Mutating an antibody Fv against an AsnC/Lrp ligand-binding domain

The binder covered a mostly helical surface, rich in charged side chains, on an AsnC/Lrp ligand-binding domain protein from unclassified Nitrososphaerota. All structures and binding effects described here were computed, and none was measured.

Target: MSKAFVLLNCDIGSHDTIIDELLTFKGVSYAHKTHGVYDIIVMLELSSQQELRIGIEKIRRMDALRSSLTLIVTKE

Starting Fv: VH: QVQLVESGPGRVKPSQTLSLTCTVSGDSISKRFLHWNWIRQPAGKELEWIGRIDSSGSTDYNPSLKSRVTISVDRSKNEFSLTLNSVTAADTAVYFCGRSESFTPIAYWGQGTLVTVSS VL: AIQMTQSPSTLSASVGDRVTITCRASQDIEYSLAWYQQKPGKAPKLLIYDLLFLQSGVPTRFSGSGSGTEFTLTISSLQPDDFASYYCQQYYDGTTFGRGTKVEIK

Structure prediction before any mutation:
């Protein structure tokens, strides 16, 4: 399994709507509000690096996002 | 399980208005992020997307049909409808309703209903 | 509007053959491409969505590939149940179907 965390900042008042939509995406294991530099953390888990890249791009296309940071989980 | 069923008259006279209804069960037509589509297919020919409507009532239509087409929702009946004005024989087709999500393809289809435009 | 050019229009094949069907988009549609199978008198059945994800219940002999403007559906070993028409669909902006490919017995 290929994993990534995606950290999101979103427009004021859009957190719940964005989380609700994220939870409909394939490979999203969880999505939570956070306190700090970012507003939302999402974990993606998919079968391949190609699938993971598509999942990340789908998240990045969502309306009402101000910024994102992707952290790909490395293998040892 | 979500099911979609098309209903309406099987025959419409030329120059009249074609009206179809899609009855949705197993899901709410008011649910966010869902899009409700109409698609048609003339006998032996390719699929043609007609348009869609979302839970907010926002519509998107095929430019080639836009001047004649209206799609609407009836939330109390859990239905959505197609109106196609000024029909001709070229509008004879099997009409399908279908459900998609934001940025997704049409995964759920009705069985289709044949509409024939003839005198 | 985004145009989808699908080829070939008809393809003759035998059971066991590797079959490829191509769609080209008139602009970059990223990953927003699906493939459908349709048998006579039936509604289309979704096979592949978002370029390469297999719909639940679809056999693994079906696969999608491509990028940007050129996309391919592959059937690795054609089975008797696979003789049907196949359509691509873009959903990047509005919705457009390809004209279809009929896969026939050789």
């Amino acid at each position: 399994m290929s994993k990534a965390f995606v950290l999101l900042n979103c427009d004021i008042g859009s957190h719940d709507t964005i989380i609700d939509e994220l939870l409909t995406f394939k490979g999203v294991s969880y999505a939570h509000k956070t306190h700090g530099v970012y507003d939302i953390i999402v974990m993606l888990e998919l079968s391949s690096q190609q699938e993971l890249r598509i999942g990340i791009e789908k998240i990045r296309r969502m309306d009402a996002l101000r910024s994102s940071l992707t952290l790909i989980v490395t293998k040892e | 399980q979500v099911q979609l069923v098309e209903s309406g008259p099987g025959r419409v006279k030329p120059s009249q208005t074609l009206s179809l209804t899609c009855t949705v069960s197993g899901d709410s037509i008011s649910k966010r992020f869902l899009h409700w589509n109409w698609i048609r297919q003339p006998a032996g020919k390719e699929l043609e997307w007609i348009g869609r409507i979302d839970s907010s009532g926002s519509t998107d239509y095929n430019p080639s049909l836009k001047s004649r087409v209206t799609i609407s929702v009836d939330r109390s009946k859990n239905e959505f409808s197609l109106t196609l004005n000024s029909v001709t024989a070229a509008d004879t087709a099997v009409y399908f309703c279908g459900r998609s999500e934001s940025f997704t393809p049409i995964a759920y289809w009705g069985q289709g209903t044949l509409v024939t435009v003839s005198s | 509007a985004i145009q989808m050019t699908q080829s070939p229009s008809t393809l003759s094949a035998s059971v066991g053959d590797r079959v490829t069907i191509t769609c080209r988009a008139s602009q970059d549609i990223e990953y927003s491409l699906a493939w459908y199978q349709q048998k006579p008198g039936k509604a289309p059945k979704l096979l592949i969505y978002d370029l390469l994800f297999l719909q639940s219940g679809v056999p693994t002999r079906f696969s999608g590939s491509g990028s940007g403007t050129e996309f391919t559906l592959t059937i690795s070993s054609l089975q008797p149940d696979d003789f049907a028409s196949y359509y691509c669909q873009q959903y990047y902006d509005g919705t457009t179907f390809g004209r279809g490919t009929k896969v026939e017995i050789k």

Numbering runs sequentially along each chain, without an antibody numbering scheme. At the start, heavy-chain CDR-H1 lay over the target's Thr17, Asp20 and Glu21. The light-chain loops covered target Lys26 and the helix from Gln50 to Arg61, whose last residue also met CDR-H3. Each candidate was compared with its parent, the best design up to that point.

1. Light-chain F53D was predicted to make the Fv bind far less readily. Phe53, in CDR-L2, had packed against the target's Lys26, Glu51 and Ile54, whereas the mutant could not be docked with confidence. Aspartate probably failed to cover that surface and brought negative charge close to Glu51. The parent stayed.

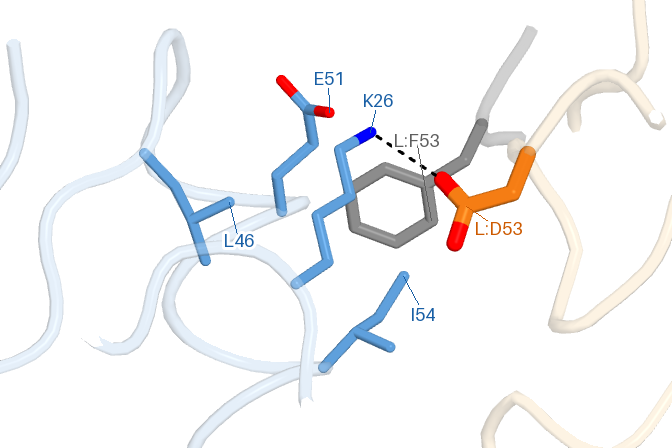
Light-chain F53D near target Lys26, Glu51 and Ile54, with the old side chain gray, the new one orange and target residues blue. Throughout, dashed lines are the polar contacts of just the one model drawn; the text goes by what most predictions agree on, which may be fewer bonds.

2. Heavy-chain R32H + light-chain Y92W gave a binder predicted to be about equal to the parent, which was kept. His32 hydrogen-bonded to the backbone of target Thr17 but lacked arginine's salt bridge to Asp20. Trp92, in CDR-L3, still lay against target Arg61 and added a hydrogen bond through its own backbone, while light-chain Tyr31 lost that arginine. Gains and losses may have cancelled.

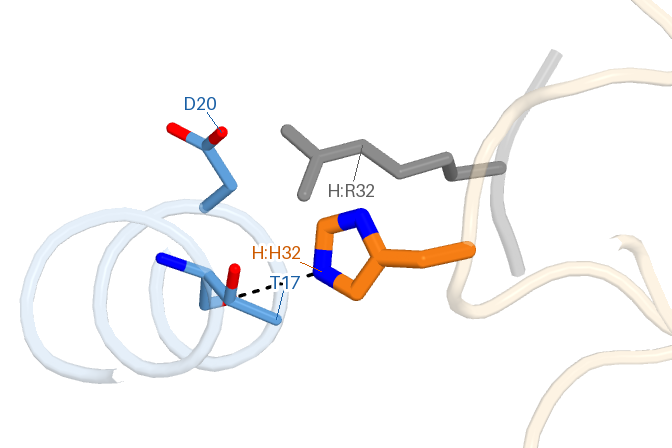
Heavy-chain R32H beside target Thr17 and Asp20.

3. Heavy-chain S102K + light-chain L52I was expected to weaken binding, and was dropped. The Fv adopted a different pose. Ser102 had only grazed target Glu21, while Lys102 hydrogen-bonded to the backbone of Met62. Position 52 left the target's Gln50, Glu51 and Ile54 for Ile72. With the whole binder displaced, neither mutation could be judged separately.

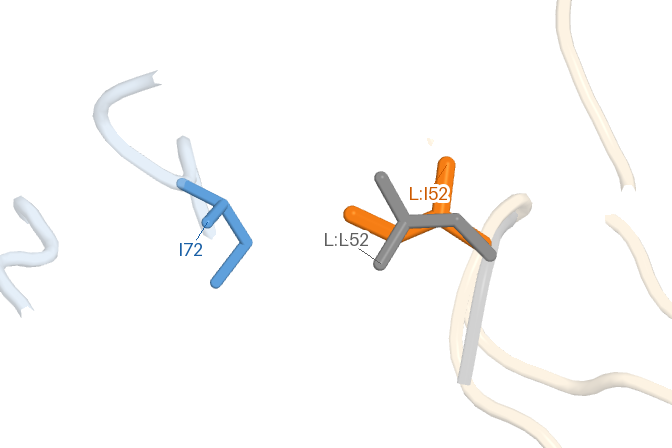
Light-chain L52I with target Ile72, the parent overlaid on the candidate's pose.

4. The light-chain L51P + L52W change hurt predicted binding severely and was discarded. Both leucines had rested on target Ile54, with Leu52 also reaching Gln50 and Glu51, but no reliable placement emerged for the mutant. Proline may have distorted CDR-L2, or tryptophan may have been too bulky.

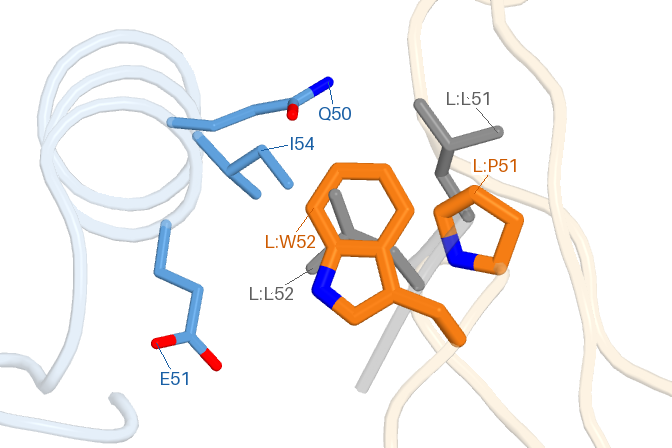
Light-chain L51P + L52W near target Gln50, Glu51 and Ile54.

5. Heavy-chain F103L + light-chain F53Y greatly stabilized the modelled complex and became the parent. In CDR-H3, Phe103 had packed only on target Arg61, whereas Leu103 also reached Lys58 and Met62, perhaps because a branched chain fitted better among their long side chains. Tyr53 kept target Lys26 and Glu51 while offering a hydroxyl to this polar patch. Light-chain Tyr31 lost target Lys58 and Arg61, and light-chain Leu51 lost Ile54. The gain belonged to the pair.

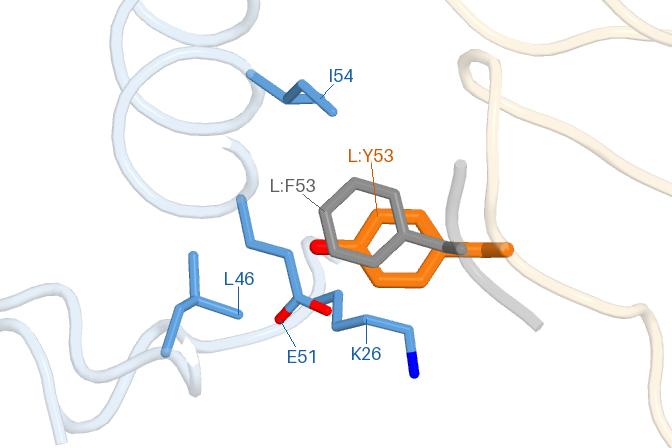
Light-chain F53Y among target Lys26, Leu46, Glu51 and Ile54.

6. With heavy-chain S55N, the Fv was predicted to bind much as before, so the parent stood. Neither side chain at this CDR-H2 position held a lasting contact with the target. A hydrogen bond appeared between light-chain Tyr53 and target Glu51, far from the mutation, without an overall gain.

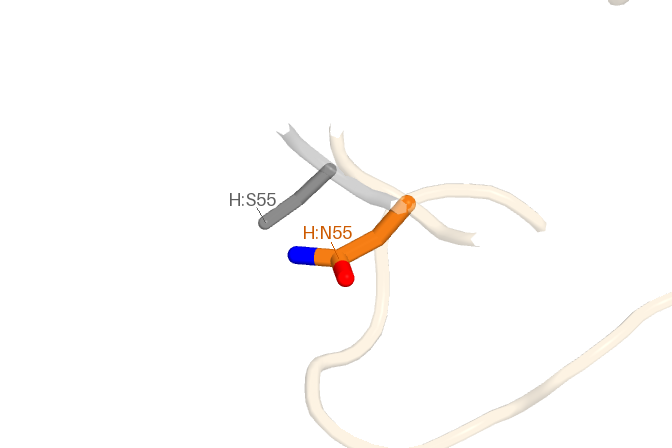
Heavy-chain S55N, with no target residue close enough to draw.

7. Heavy-chain L34V yielded a tighter predicted binder and was carried forward. Neither leucine nor valine made steady contact with the target, so the contacts did not explain the result. The smaller residue might have helped position its CDR-H1 neighbours Arg32 and Phe33.

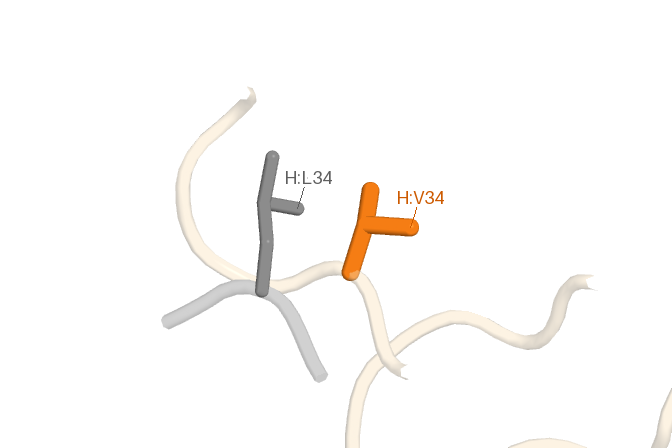
Heavy-chain L34V, with no target residue within drawing range.

8. Light-chain Q55E was expected to leave binding essentially as it was, and was not kept. Both side chains stayed clear of the target, which probably left the added charge with little to act on. Elsewhere, light-chain Ser32 regained a hydrogen bond to target Arg61.

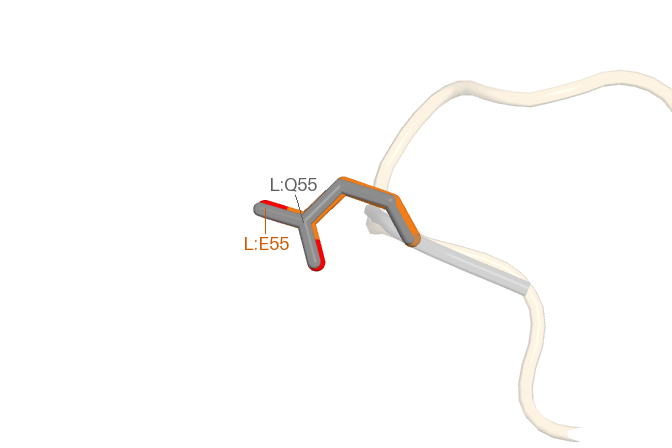
Light-chain Q55E, with no target residue near enough to show.

9. The heavy-chain F33Y + L103Q change hurt predicted binding, and the parent remained. Phe33 had covered the target's Thr17, Asp20 and Glu21, while Tyr33 shifted to Glu21 and Thr24. Gln103 formed backbone hydrogen bonds with target Lys58 but lost Met62. Burying an amide costs it its bonds to water, and the new ones may not have repaid that, although the shifted ring could equally have been responsible.

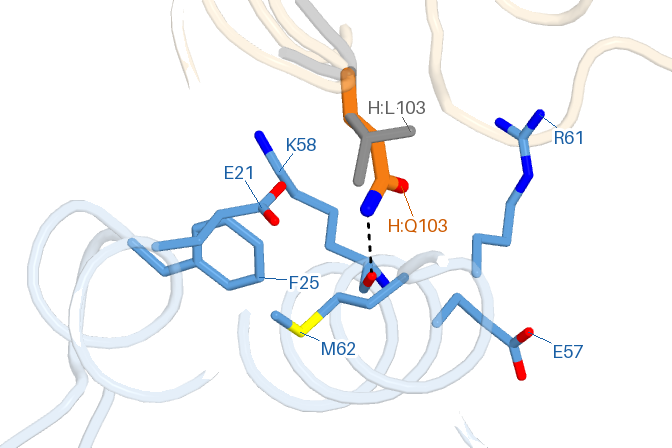
Heavy-chain L103Q near target Lys58, Arg61 and Met62.

10. Light-chain E30T + L52I left the modelled complex about as stable, and was set aside. Glu30, in CDR-L1, had sat near the like-charged target Glu57, which neutral Thr30 only brushed. Ile52 packed on target Gln50 and Ile54 just as leucine had. Removing an apparent repulsion brought no evident reward in this pairing.

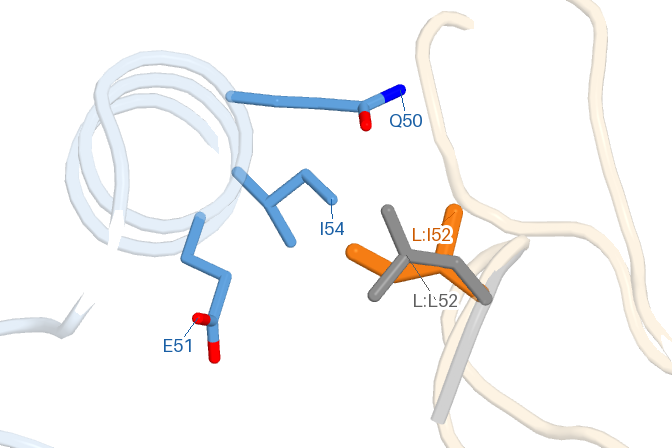
Light-chain L52I beside target Gln50, Glu51 and Ile54.

11. Carrying light-chain D50N, the Fv was predicted to bind far less readily, and the mutation was rejected. Asp50 had formed a salt bridge with target Lys58, whereas Asn50 hardly reached Lys58 or Ile54. Neighbouring CDR-L2 residues gained contacts, but heavy-chain Leu103 lost target Arg61. Because asparagine is nearly the same shape as aspartate, the missing charge was the likely cause.

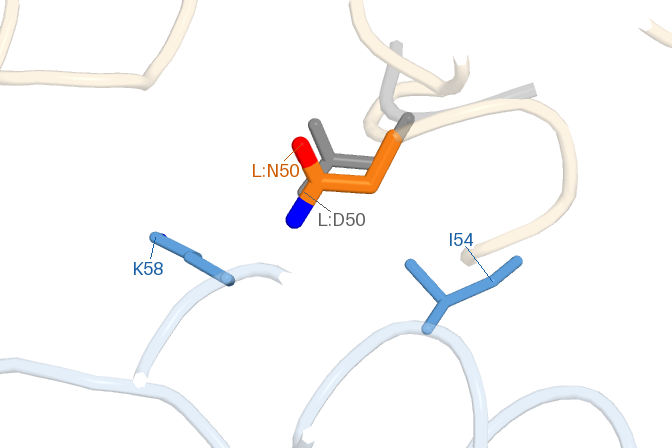
Light-chain D50N with target Ile54 and Lys58.

12. Heavy-chain G57E + light-chain L52I produced a binder computed to be roughly equivalent to the parent, which stayed. Position 57, in CDR-H2, had no persistent target contact before or after. Ile52 again reproduced leucine's packing on target Gln50 and Ile54, suggesting that either branched side chain suited this spot.

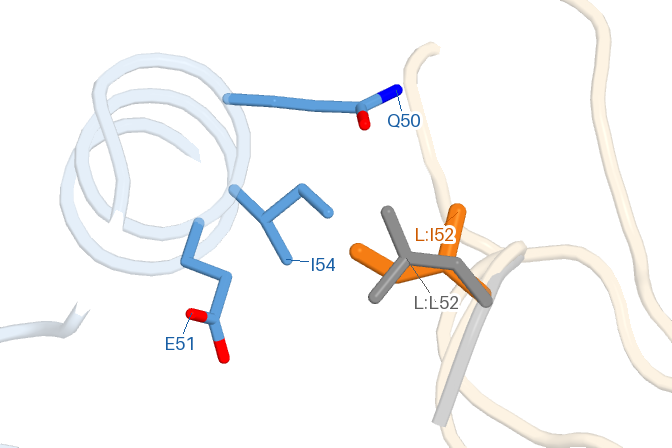
Light-chain L52I near target Gln50, Glu51 and Ile54.

13. Light-chain L51A + L52I was expected to improve binding and became the parent. Leu51 had only skimmed target Gln50, Ala51 made no steady contact, and Ile52 kept Gln50 and Ile54. Around them, light-chain Glu30, Tyr31 and Asp50 gained packing on target Glu57, Gln50 and Ile54, respectively. Trimming position 51 may have let the loops settle closer, though L51A was never tried alone.

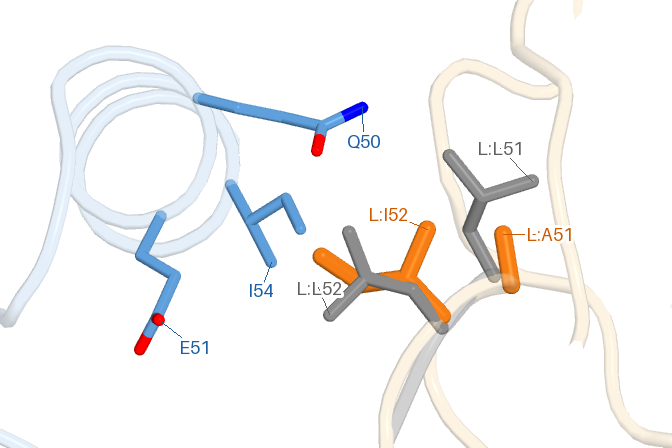
Light-chain L51A + L52I facing target Gln50, Glu51 and Ile54.

14. The light-chain Y53H change hurt predicted binding badly and was not retained. Tyr53 had packed on target Lys26, Glu51 and Ile54 and hydrogen-bonded to Glu51, while His53 kept only Lys26. The smaller, more polar ring apparently could not span the patch.

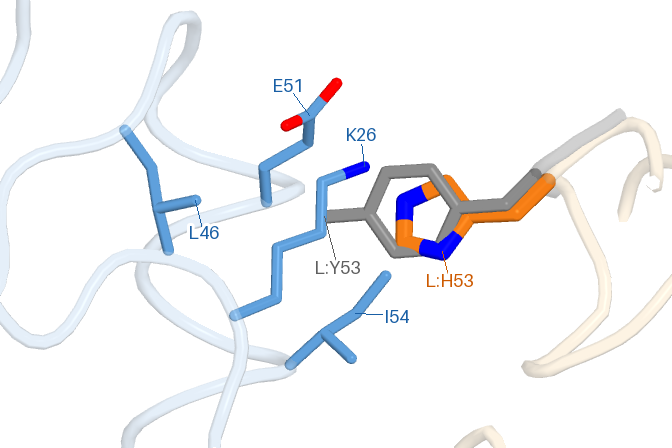
Light-chain Y53H among target Lys26, Leu46, Glu51 and Ile54.

15. Heavy-chain F33T + L103F destabilized the modelled complex, so the parent continued. Thr33 kept target Asp20 and Glu21 but exchanged Thr17 for Thr24. Phe103 retained leucine's contacts with target Phe25, Lys58 and Arg61 and added Met62. Touching more residues did not mean a better fit: losing the ring at 33 or adding bulk at 103 could each have carried the cost.

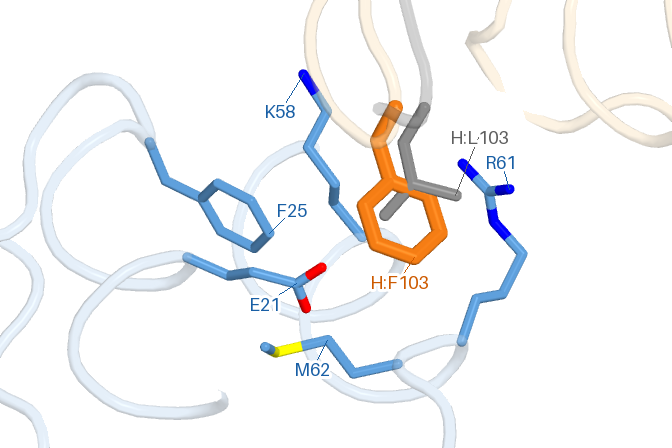
Heavy-chain L103F near target Phe25, Lys58, Arg61 and Met62.

16. With light-chain E30D + D50F, the Fv was predicted to bind far less readily, and both mutations were dropped. Asp30 kept glutamate's packing and like-charge approach to target Glu57. Phe50 lay against target Ile54 and Lys58 but could form no salt bridge, and light-chain Tyr53 lost its hydrogen bond to target Glu51. Given D50N, the lost charge was the stronger suspect.

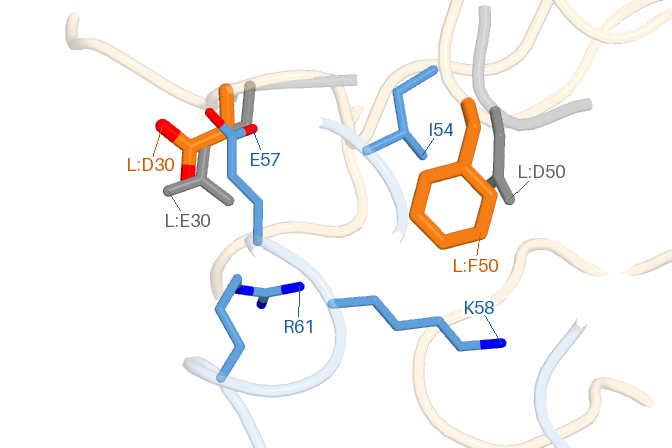
Light-chain E30D + D50F with target Ile54, Glu57, Lys58 and Arg61.

17. Light-chain Y53F yielded a looser predicted binder, and tyrosine was kept. The ring still packed on target Lys26, Glu51 and Ile54, but the hydrogen bond to Glu51 was gone. Other contacts slipped too, including heavy-chain Leu103 with target Phe25 and light-chain Tyr31 with target Gln50. This single mutation isolated the hydroxyl, which seemed to help seat the wider interface.

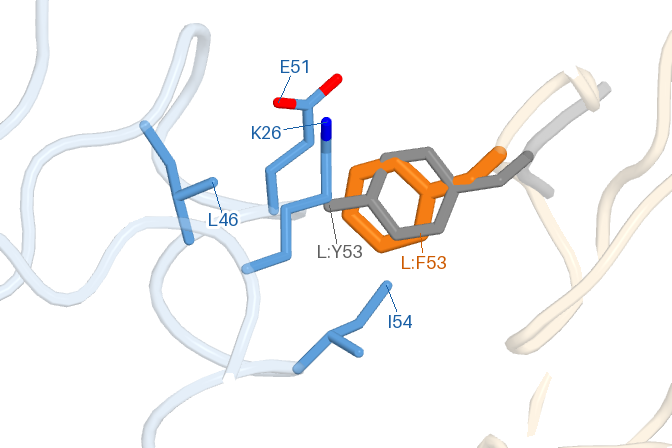
Light-chain Y53F beside target Lys26, Leu46, Glu51 and Ile54.

18. Heavy-chain F33N + light-chain D50W was expected to weaken binding greatly, and the parent was retained. Asn33 gave up the ring's packing and scarcely met target Glu21. Trp50 spread over target Ile54, Glu57 and Lys58 in place of the salt bridge. CDR-L1 gained polar contacts, including a salt bridge from Glu30 to target Arg60, but heavy-chain Arg32 lost its bridge to target Asp20. The new contacts evidently did not make up for those lost.

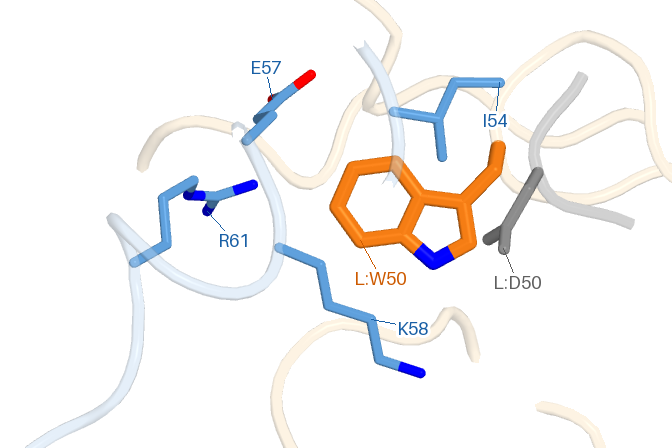
Light-chain D50W near target Ile54, Glu57, Lys58 and Arg61.

The best design overall was candidate 13, carrying heavy-chain L34V + F103L and light-chain L51A + L52I + F53Y. Its interface was modelled with confidence, and it was predicted to bind far better than the starting Fv.

Final Fv: VH: QVQLVESGPGRVKPSQTLSLTCTVSGDSISKRFVHWNWIRQPAGKELEWIGRIDSSGSTDYNPSLKSRVTISVDRSKNEFSLTLNSVTAADTAVYFCGRSESLTPIAYWGQGTLVTVSS VL: AIQMTQSPSTLSASVGDRVTITCRASQDIEYSLAWYQQKPGKAPKLLIYDAIYLQSGVPTRFSGSGSGTEFTLTISSLQPDDFASYYCQQYYDGTTFGRGTKVEIK

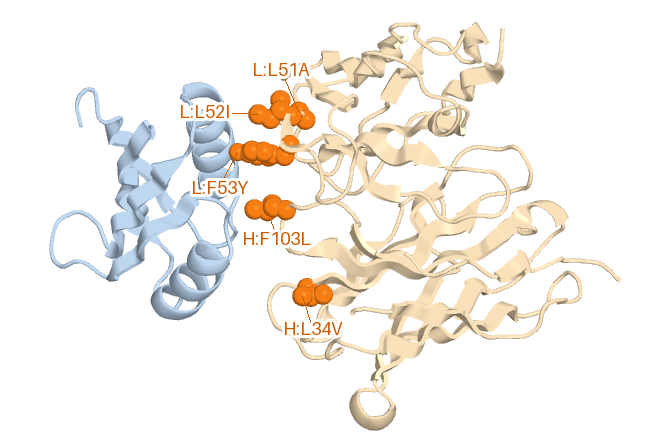
The whole final complex, with the target pale blue, the binder pale orange and side chains that differ from the start as orange spheres.

The predictions most clearly favored two light-chain residues in CDR-L2. Position 50 needed a negative charge facing target Lys58, since every candidate without the aspartate fared far worse. Position 53 did best with tyrosine, its ring covering target Lys26, Glu51 and Ile54 and its hydroxyl bonding to Glu51. Between them, the predictions favored a small residue at 51 together with a branched hydrophobic one at 52, against target Gln50 and Ile54. Light-chain Tyr31 and Tyr92 added aromatic packing along the same target helix, out to Arg61.

On the heavy chain, the favored arrangement was leucine at 103 against target Phe25, Lys58 and Arg61, phenylalanine at 33 over target Thr17, Asp20 and Glu21, and valine next to it at 34. The evidence for 33 and 103 came only from paired mutations. Heavy-chain Arg32 bridged to target Asp20, although histidine was tolerated in one pairing.

The predictions argued against neutral or bulky replacements for light-chain Asp50, aspartate or histidine at light-chain 53, and proline with tryptophan at light-chain 51 and 52. Candidates with more polar residues at heavy-chain 33, or lysine at heavy-chain 102, also lost ground, though each carried a second mutation.